Client: What chemical problem does this site on FliS, the flagellar secretion chaperone from Leptospiraceae, pose for a nanobody?

The target sequence is: MSLARKTGASAYNEYKANEISTVSQIKLIVMLFDGAIRFLGVAKDNMTPRKYDVVNANIIKTQDIITELLLSLNMEEGKEVANNLLSLYIYLKKRLLEANMRKDKAIIEECIKILGELKHSWEDLEKKEPQAPSQSAGSRPTGISITG

The starting nanobody is: QVQLQESGGGLVQAGGSLRLSCAASGRTFSISLVGWYRQAPGKEREFVATILRTDIMDYADSVKGRFTISRDNAKNTVYLQMNSLKPEDTAVYYCAALKRLRGFPGKRTPEVWDYWGQGTQVTVSS

This is the structural model for those sequences.
Amino acid sequence: MSLARKTGASAYNEYKANEISTVSQIKLIVMLFDGAIRFLGVAKDNMTPRKYDVVNANIIKTQDIITELLLSLNMEEGKEVANNLLSLYIYLKKRLLEANMRKDKAIIEECIKILGELKHSWEDLEKKEPQAPSQSAGSRPTGISITG
Amino acid sequence: QVQLQESGGGLVQAGGSLRLSCAASGRTFSISLVGWYRQAPGKEREFVATILRTDIMDYADSVKGRFTISRDNAKNTVYLQMNSLKPEDTAVYYCAALKRLRGFPGKRTPEVWDYWGQGTQVTVSS
Repeated sequence: MSLARKTGASAYNEYKANEISTVSQIKLIVMLFDGAIRFLGVAKDNMTPRKYDVVNANIIKTQDIITELLLSLNMEEGKEVANNLLSLYIYLKKRLLEANMRKDKAIIEECIKILGELKHSWEDLEKKEPQAPSQSAGSRPTGISITG
Repeated sequence: QVQLQESGGGLVQAGGSLRLSCAASGRTFSISLVGWYRQAPGKEREFVATILRTDIMDYADSVKGRFTISRDNAKNTVYLQMNSLKPEDTAVYYCAALKRLRGFPGKRTPEVWDYWGQGTQVTVSS
């Protein structure tokens, strides 16, 4: 067996071990959407004058998450999809600022709906992870996926 | 460039507690999330917990309710509080950091983490 084939087998095993990690880039994006929705849920459920500090804090946390999502965009490879996402993230940040200024629960509900639709789209991408490392019969992919 | 240094490992009896620290130095303003992994001898590295810059947290099922991840931004340090330790928690614990989520939308990559620490040994005796 050649050195090149032994080296290739070792590289494959290292790649396979890294896929056992329970966190992927797509899963991280889904976690951001989940967190944003959860924080806005807290803001919505506490929309009373006595709890406006809770509302403010959770809207700010959501704003920070949307900034992270915005900064993650690959504008060069993402083409029209990346541009559409950028516009949507900017819209969400603007709406959330208005929701916080006006203490308007209906705007929060609008943002939750939009974030939920985006989350669902990313969950579909997670199910369509890149092809598993090829290996002959008897092995299973070691990547992490969300399955229904 | 970011450097990660774990500390706080050691020997503890079952049922005991330890607090691990992951101190980050260098260009830490770019880090979007920190995670903890562990690797027992002869086993594959497994996920333990993660905390994002936005304070979103996730835990492996095997540690939920026993471990708590937290962050002190002033010290650029992430902590893992480990309570109710069991012999199966014995492992080398590594922290890892990711600068920025990348390849989105677009190419997918199996490699998530940009930086890894050297690891700290945790041994839980029965």

Consultant: The site is largely helical and mixes oily side chains with charged and polar groups. A binder must cover the former while giving the latter partners or access to water. All structures and binding outcomes here are computed from modelled interfaces, not measured. Numbering runs sequentially along each chain, without an antibody scheme.

Client: How does P to G at position 105, in the binder's CDR3 loop, fare?

Consultant: It ranks higher than the start and becomes the best design so far. Proline lay against target G78, V81 and A82. Glycine instead makes a backbone hydrogen bond to target N74, and the pose shifts so that binder F104 reaches G78 and A82. A more flexible backbone may permit this rearrangement.

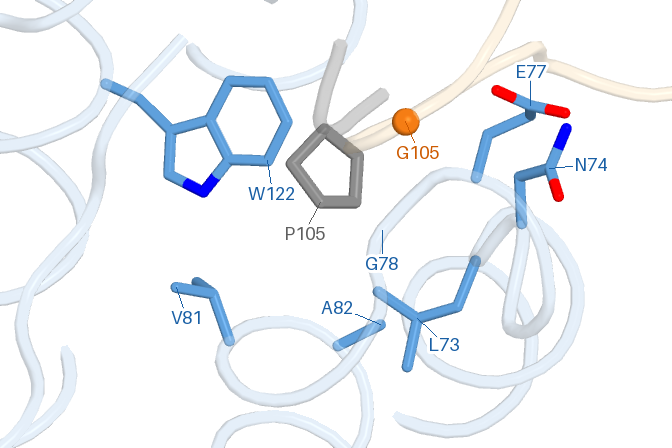
P to G at position 105, with the old residue gray, the new orange, and target residues including N74, G78 and A82 blue. Here and below, any dashes link polar atoms that lie close in one sampled model; the text counts only contacts that most of the models share.

Client: And G to L at position 103, in the same loop?

Consultant: That is predicted to be damaging, so glycine stays. Its backbone hydrogen-bonds to the backbone of target S72, whereas the leucine variant cannot be placed reliably. Leucine may be too bulky for such a close approach.

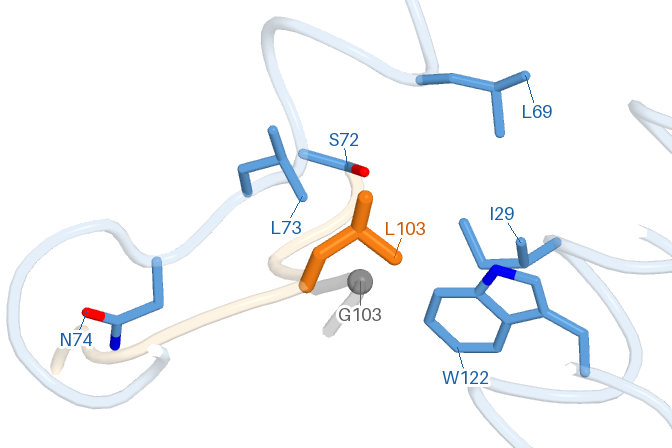
G to L at position 103, overlaid on the earlier pose near target I29, S72 and W122.

Client: What about three CDR3 mutations together: R to D at position 102, G to A at position 103 and R to F at position 108?

Consultant: This trial ranks far higher, and all three are carried forward. The binder adopts a different pose. D102 retains the backbone hydrogen bond to target Q25. A103 keeps the S72 bond and adds packing against target I29, S72 and W122. Position 108 trades a salt bridge with target E129 for a backbone bond to V23 and contact with V23, S24, Q25 and L28. Better nonpolar coverage plausibly helps, but no single mutation can take the credit.

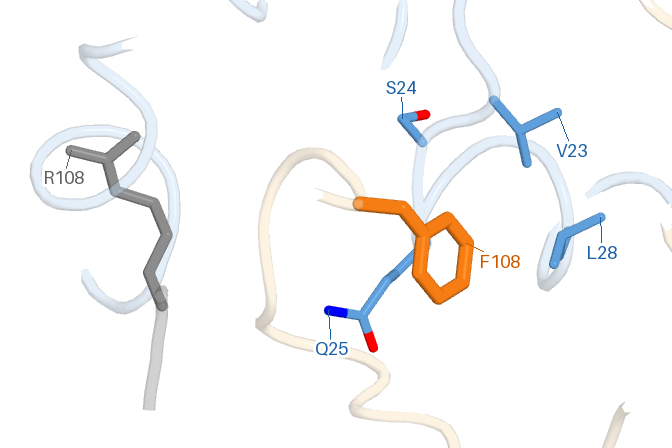
R to F at position 108 beside target V23, S24, Q25 and L28, with the old binder overlaid on the new pose.

Client: What follows from F to Y at position 108?

Consultant: It ranks far lower, and phenylalanine remains. Tyrosine touches the same target residues, but the pose shifts. Binder T50, A103 and F104 lose contact with target L28, I29 and L73 respectively, while binder I56 and L101 gain target L32 and I29. Accommodating the hydroxyl may be costly, though the local contacts do not show why.

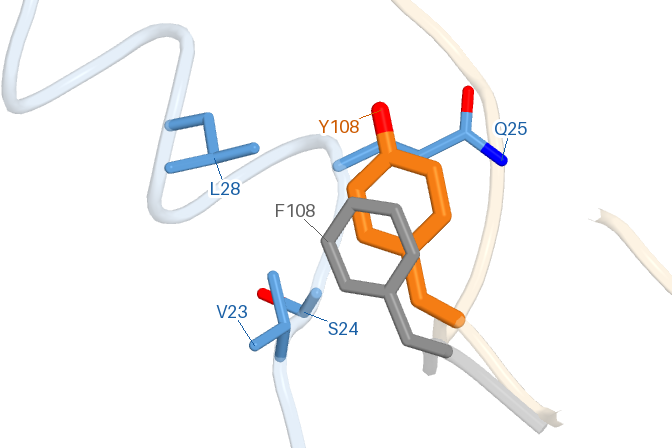
F to Y at position 108, with target V23, S24, Q25 and L28.

Client: How about F to I at position 104, also in CDR3?

Consultant: It is predicted to be severely damaging and is dropped. Phenylalanine rests against target L73, N74, G78, A82 and W122; with isoleucine, no dependable arrangement emerges. A smaller, branched side chain probably cannot replace the broad ring.

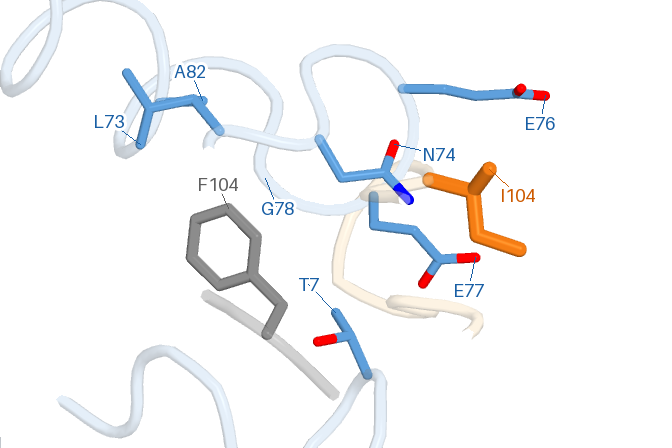
F to I at position 104, overlaid on the earlier pose near target L73, N74, G78 and A82.

Client: Suppose S to N at position 32, in CDR1, comes with A to V at position 103 and G to Y at position 105?

Consultant: The combination ranks far lower and is set aside. Beforehand, S32 hydrogen-bonds to target E68, A103 fits against target I29, S72 and W122, and G105 grazes target Q25 and I26. Afterwards the binder's placement is uncertain. All three residues grow, so crowding is plausible, but the blame cannot be divided.

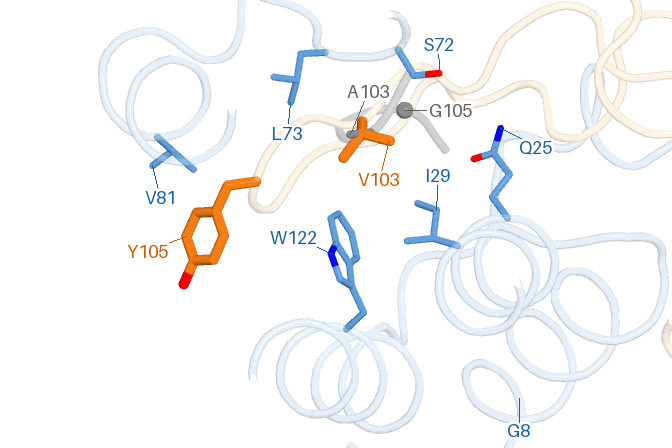
A to V at position 103 and G to Y at position 105, with target Q25, I29, S72 and W122.

Client: What does K to S at position 107, in CDR3, do?

Consultant: The mutation is predicted to be very damaging, so lysine stays. Lysine lies along target Y15 and T22, while the serine variant has no trustworthy pose. Serine may be too short to supply that packing.

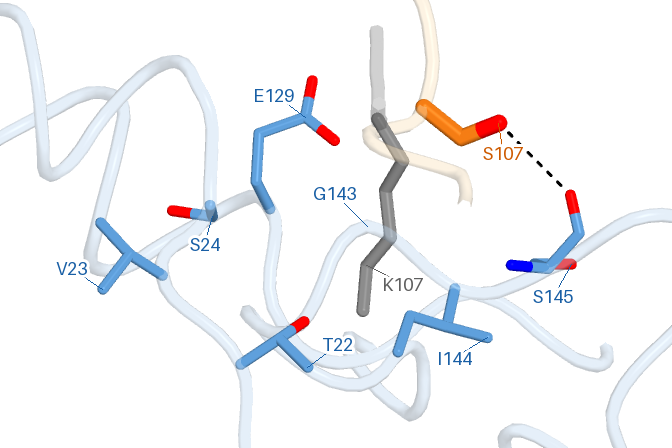
K to S at position 107, near target T22, V23 and S24.

Client: And S to P at position 32?

Consultant: It ranks far below the best design so far and is discarded. Serine's hydrogen bond to target E68 gives way to an unresolved interface. Proline has neither a hydroxyl nor a backbone NH to donate, and it restricts the loop; either effect could matter.

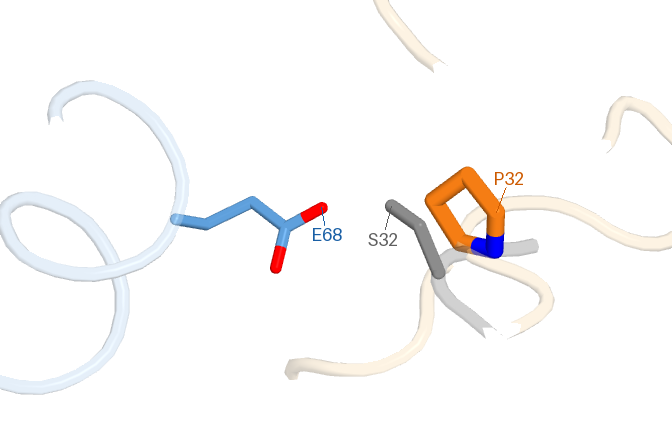
S to P at position 32, with target E68.

Client: Where does V to D at position 112, in CDR3, rank?

Consultant: It is predicted to be advantageous and joins the best design so far. Valine only brushed target Q25, and aspartate has no consistent partner. As the pose shifts, binder K107 gains target S24, while binder T50 and A103 lose packing on target L28 and I29. These contacts do not clearly explain the gain; aspartate may suit a position facing water.

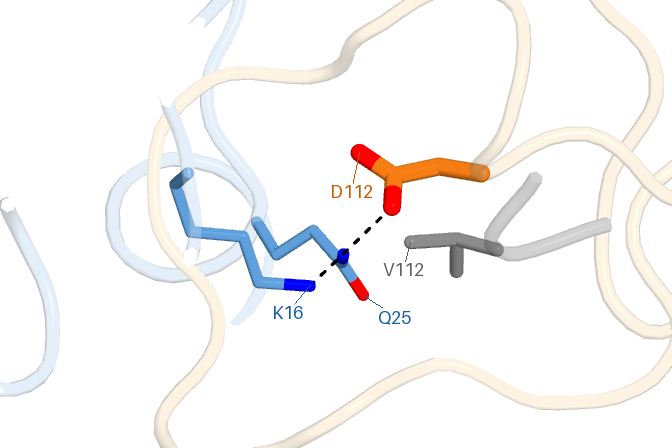
V to D at position 112, with target K16 and Q25.

Client: What happens with G to K at position 106, in the same loop?

Consultant: The design ranks lower, so glycine is retained. Glycine skims target Q25 and E129, and lysine skims only Q25, although binder F47 gains a backbone bond to target S21 in the shifted pose. Lysine may cost flexibility while adding little contact of its own.

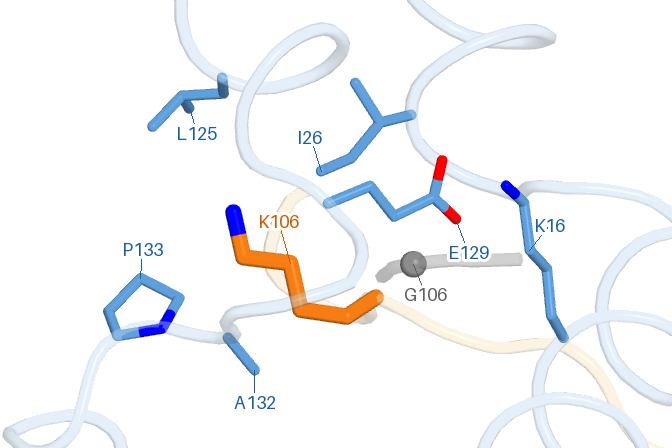
G to K at position 106, with target I26, L125 and E129.

Client: And D to L at position 112?

Consultant: That ranks far lower, leaving aspartate in place. Aspartate has no lasting target contact to lose, yet the leucine variant lacks a reliable pose. An effect on loop shape or solvation is possible, but the contacts cannot say.

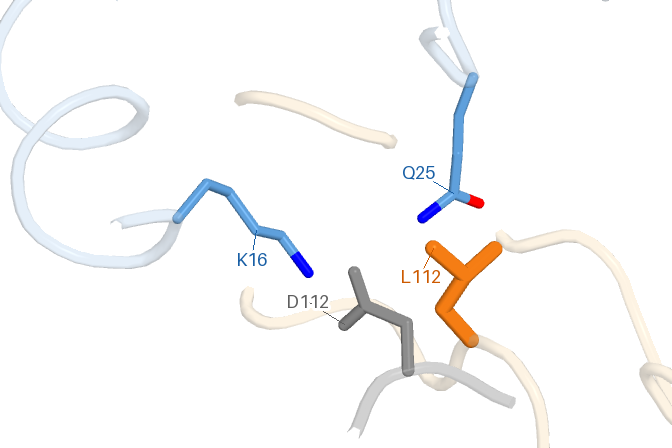
D to L at position 112, overlaid on the earlier pose with target K16 and Q25.

Client: How does D to S at position 102 compare?

Consultant: It is predicted to be tolerated, ranking about level, and is not adopted. Both residues make the backbone hydrogen bond to target Q25, and binder F104 gains target L125 as the pose adjusts. The negative charge here therefore seems dispensable.

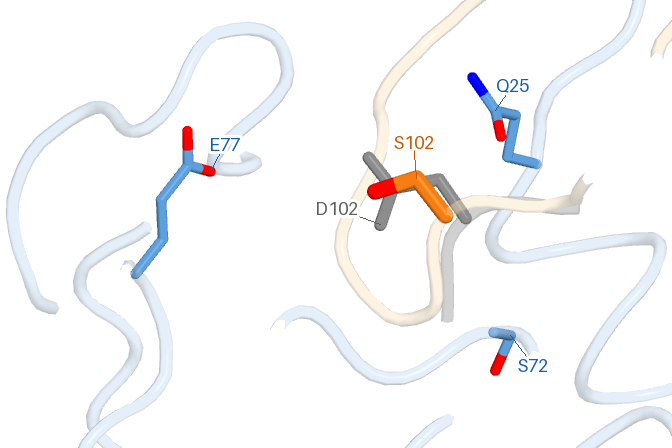
D to S at position 102, with target Q25, S72 and E77.

Client: What of T to I at position 54, in CDR2, with A to T at position 103 and F to I at position 104?

Consultant: Together they are predicted to be strongly damaging, and none is kept. Position 54 exchanges target E68 for D64. T103 packs against target I29, S72 and W122 but loses the S72 backbone bond. Position 104 leaves target V81 and W122 for faint contact with E77 and G78. Binder L52, R53 and R100 also lose packing. Isoleucine at 104 was damaging alone, making it a suspect, though the others may contribute.

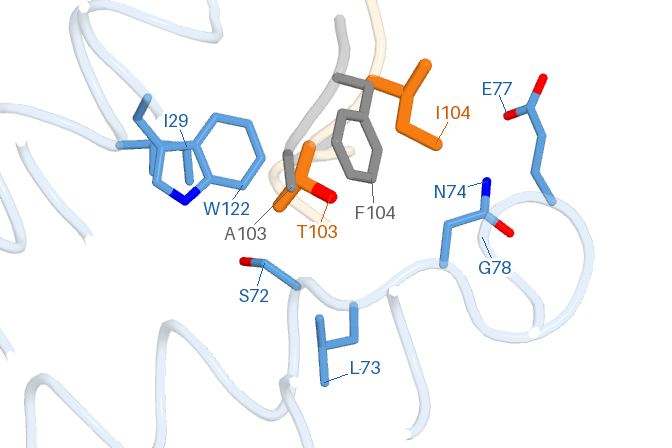
F to I at position 104 and A to T at position 103 near target S72, G78 and W122, with the old binder overlaid on the new pose.

Client: And K to H at position 107?

Consultant: The ranking is essentially unchanged, so lysine remains. Histidine keeps contact with target S24, adds E129 and A132, and hydrogen-bonds to T22 and the P130 backbone. Binder F47 and A103 gain contacts too, showing that a busier interface need not rank higher.

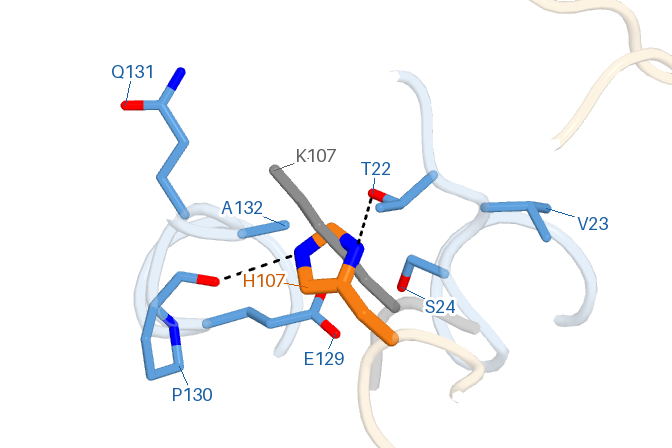
K to H at position 107, with target T22, S24, E129 and P130.

Client: What about combining L to Q at position 101, D to N at position 102 and F to H at position 108?

Consultant: This CDR3 trial ranks far lower and is not carried forward. Before it, L101 lightly touches a patch including target L28, I29 and L32, D102 bonds to target Q25, and F108 covers target V23 and Q25. The variant has no credible placement. Added polarity beside oily surface may be responsible, but no mutation is isolated.

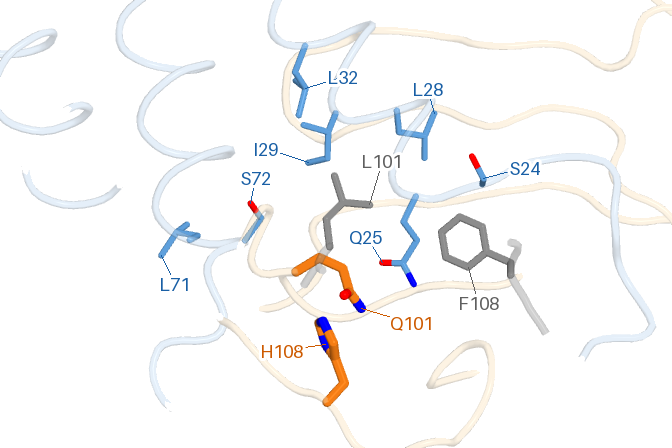
F to H at position 108 and L to Q at position 101, overlaid on the earlier pose near target Q25, L28 and I29.

Client: How does D to W at position 112 fare?

Consultant: It is predicted to be highly damaging, and aspartate stays. Where aspartate had no regular partner, tryptophan merely grazes target Q25 in a shifted pose. As with valine and leucine, nonpolar surface may be left exposed for little return.

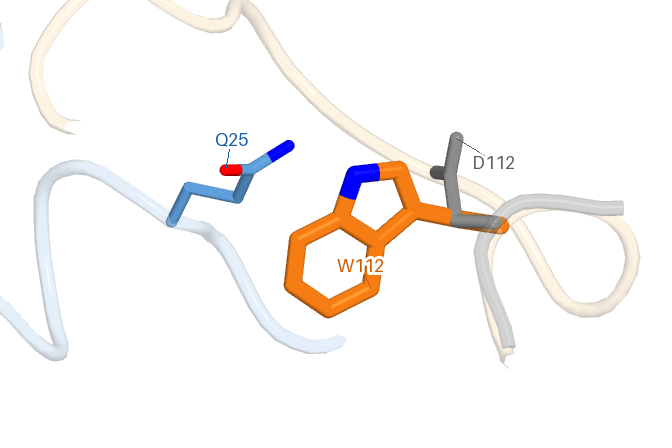
D to W at position 112 near target Q25, with the old binder overlaid on the new pose.

Client: And T to Y at position 50, in CDR2?

Consultant: Tyrosine ranks far lower and is not kept. Threonine just reaches target L28, and the variant cannot be positioned with confidence. That light contact may leave too little room for a ring.

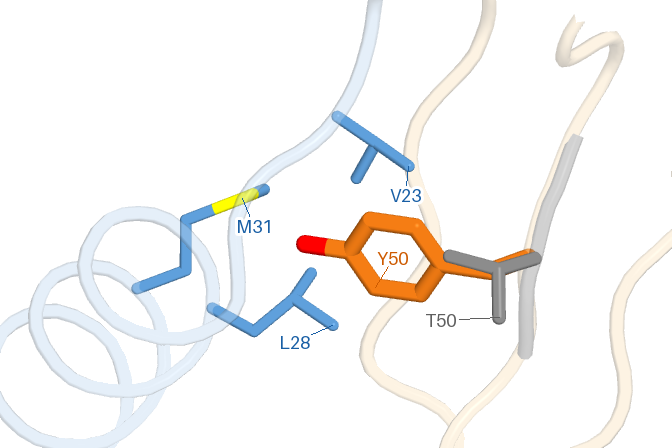
T to Y at position 50, overlaid on the earlier pose near target V23, L28 and M31.

Client: Which design is best overall?

Consultant: The one carrying D102, A103, G105, F108 and D112. It ranks far higher than the start, and its interface is predicted with confidence.

Its sequence is: QVQLQESGGGLVQAGGSLRLSCAASGRTFSISLVGWYRQAPGKEREFVATILRTDIMDYADSVKGRFTISRDNAKNTVYLQMNSLKPEDTAVYYCAALKRLDAFGGKFTPEDWDYWGQGTQVTVSS

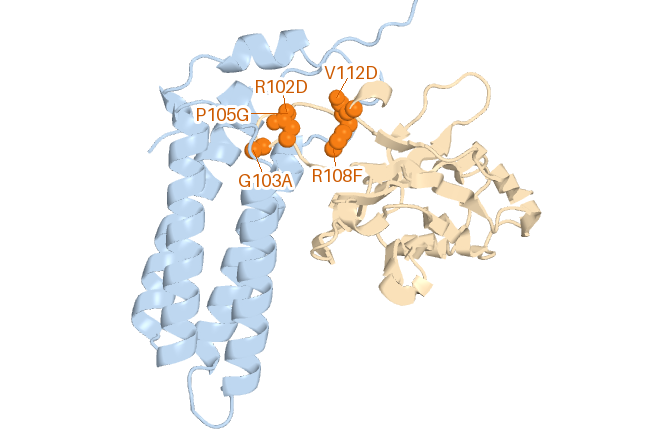
The whole final complex, with the target pale blue, the binder pale orange and side chains that differ from the start as orange spheres.

Client: So what does this target want from a binder?

Consultant: The predictions favor a CDR3 with two phenylalanines: F104 against target V81 and W122, and F108 against target V23 and Q25. Backbone hydrogen bonds link binder positions 102, 103 and 108 to target Q25, S72 and V23. The preferred residues are aspartate or serine at 102, a small one such as alanine at 103, glycine at 105 and 106, lysine or histidine at 107, and aspartate at 112.

Outside that loop, binder L52, T54 and I56 cover the oily patch of target L28, M31, L32 and I65. Binder S32 and R53 pair with target E68, and binder D58 with target K27, though most of these modelled contacts are not tested individually.

The predictions disfavor bulk at 50 and 103, proline at 32, isoleucine at 104, serine at 107, tyrosine at 108 and hydrophobic side chains at 112.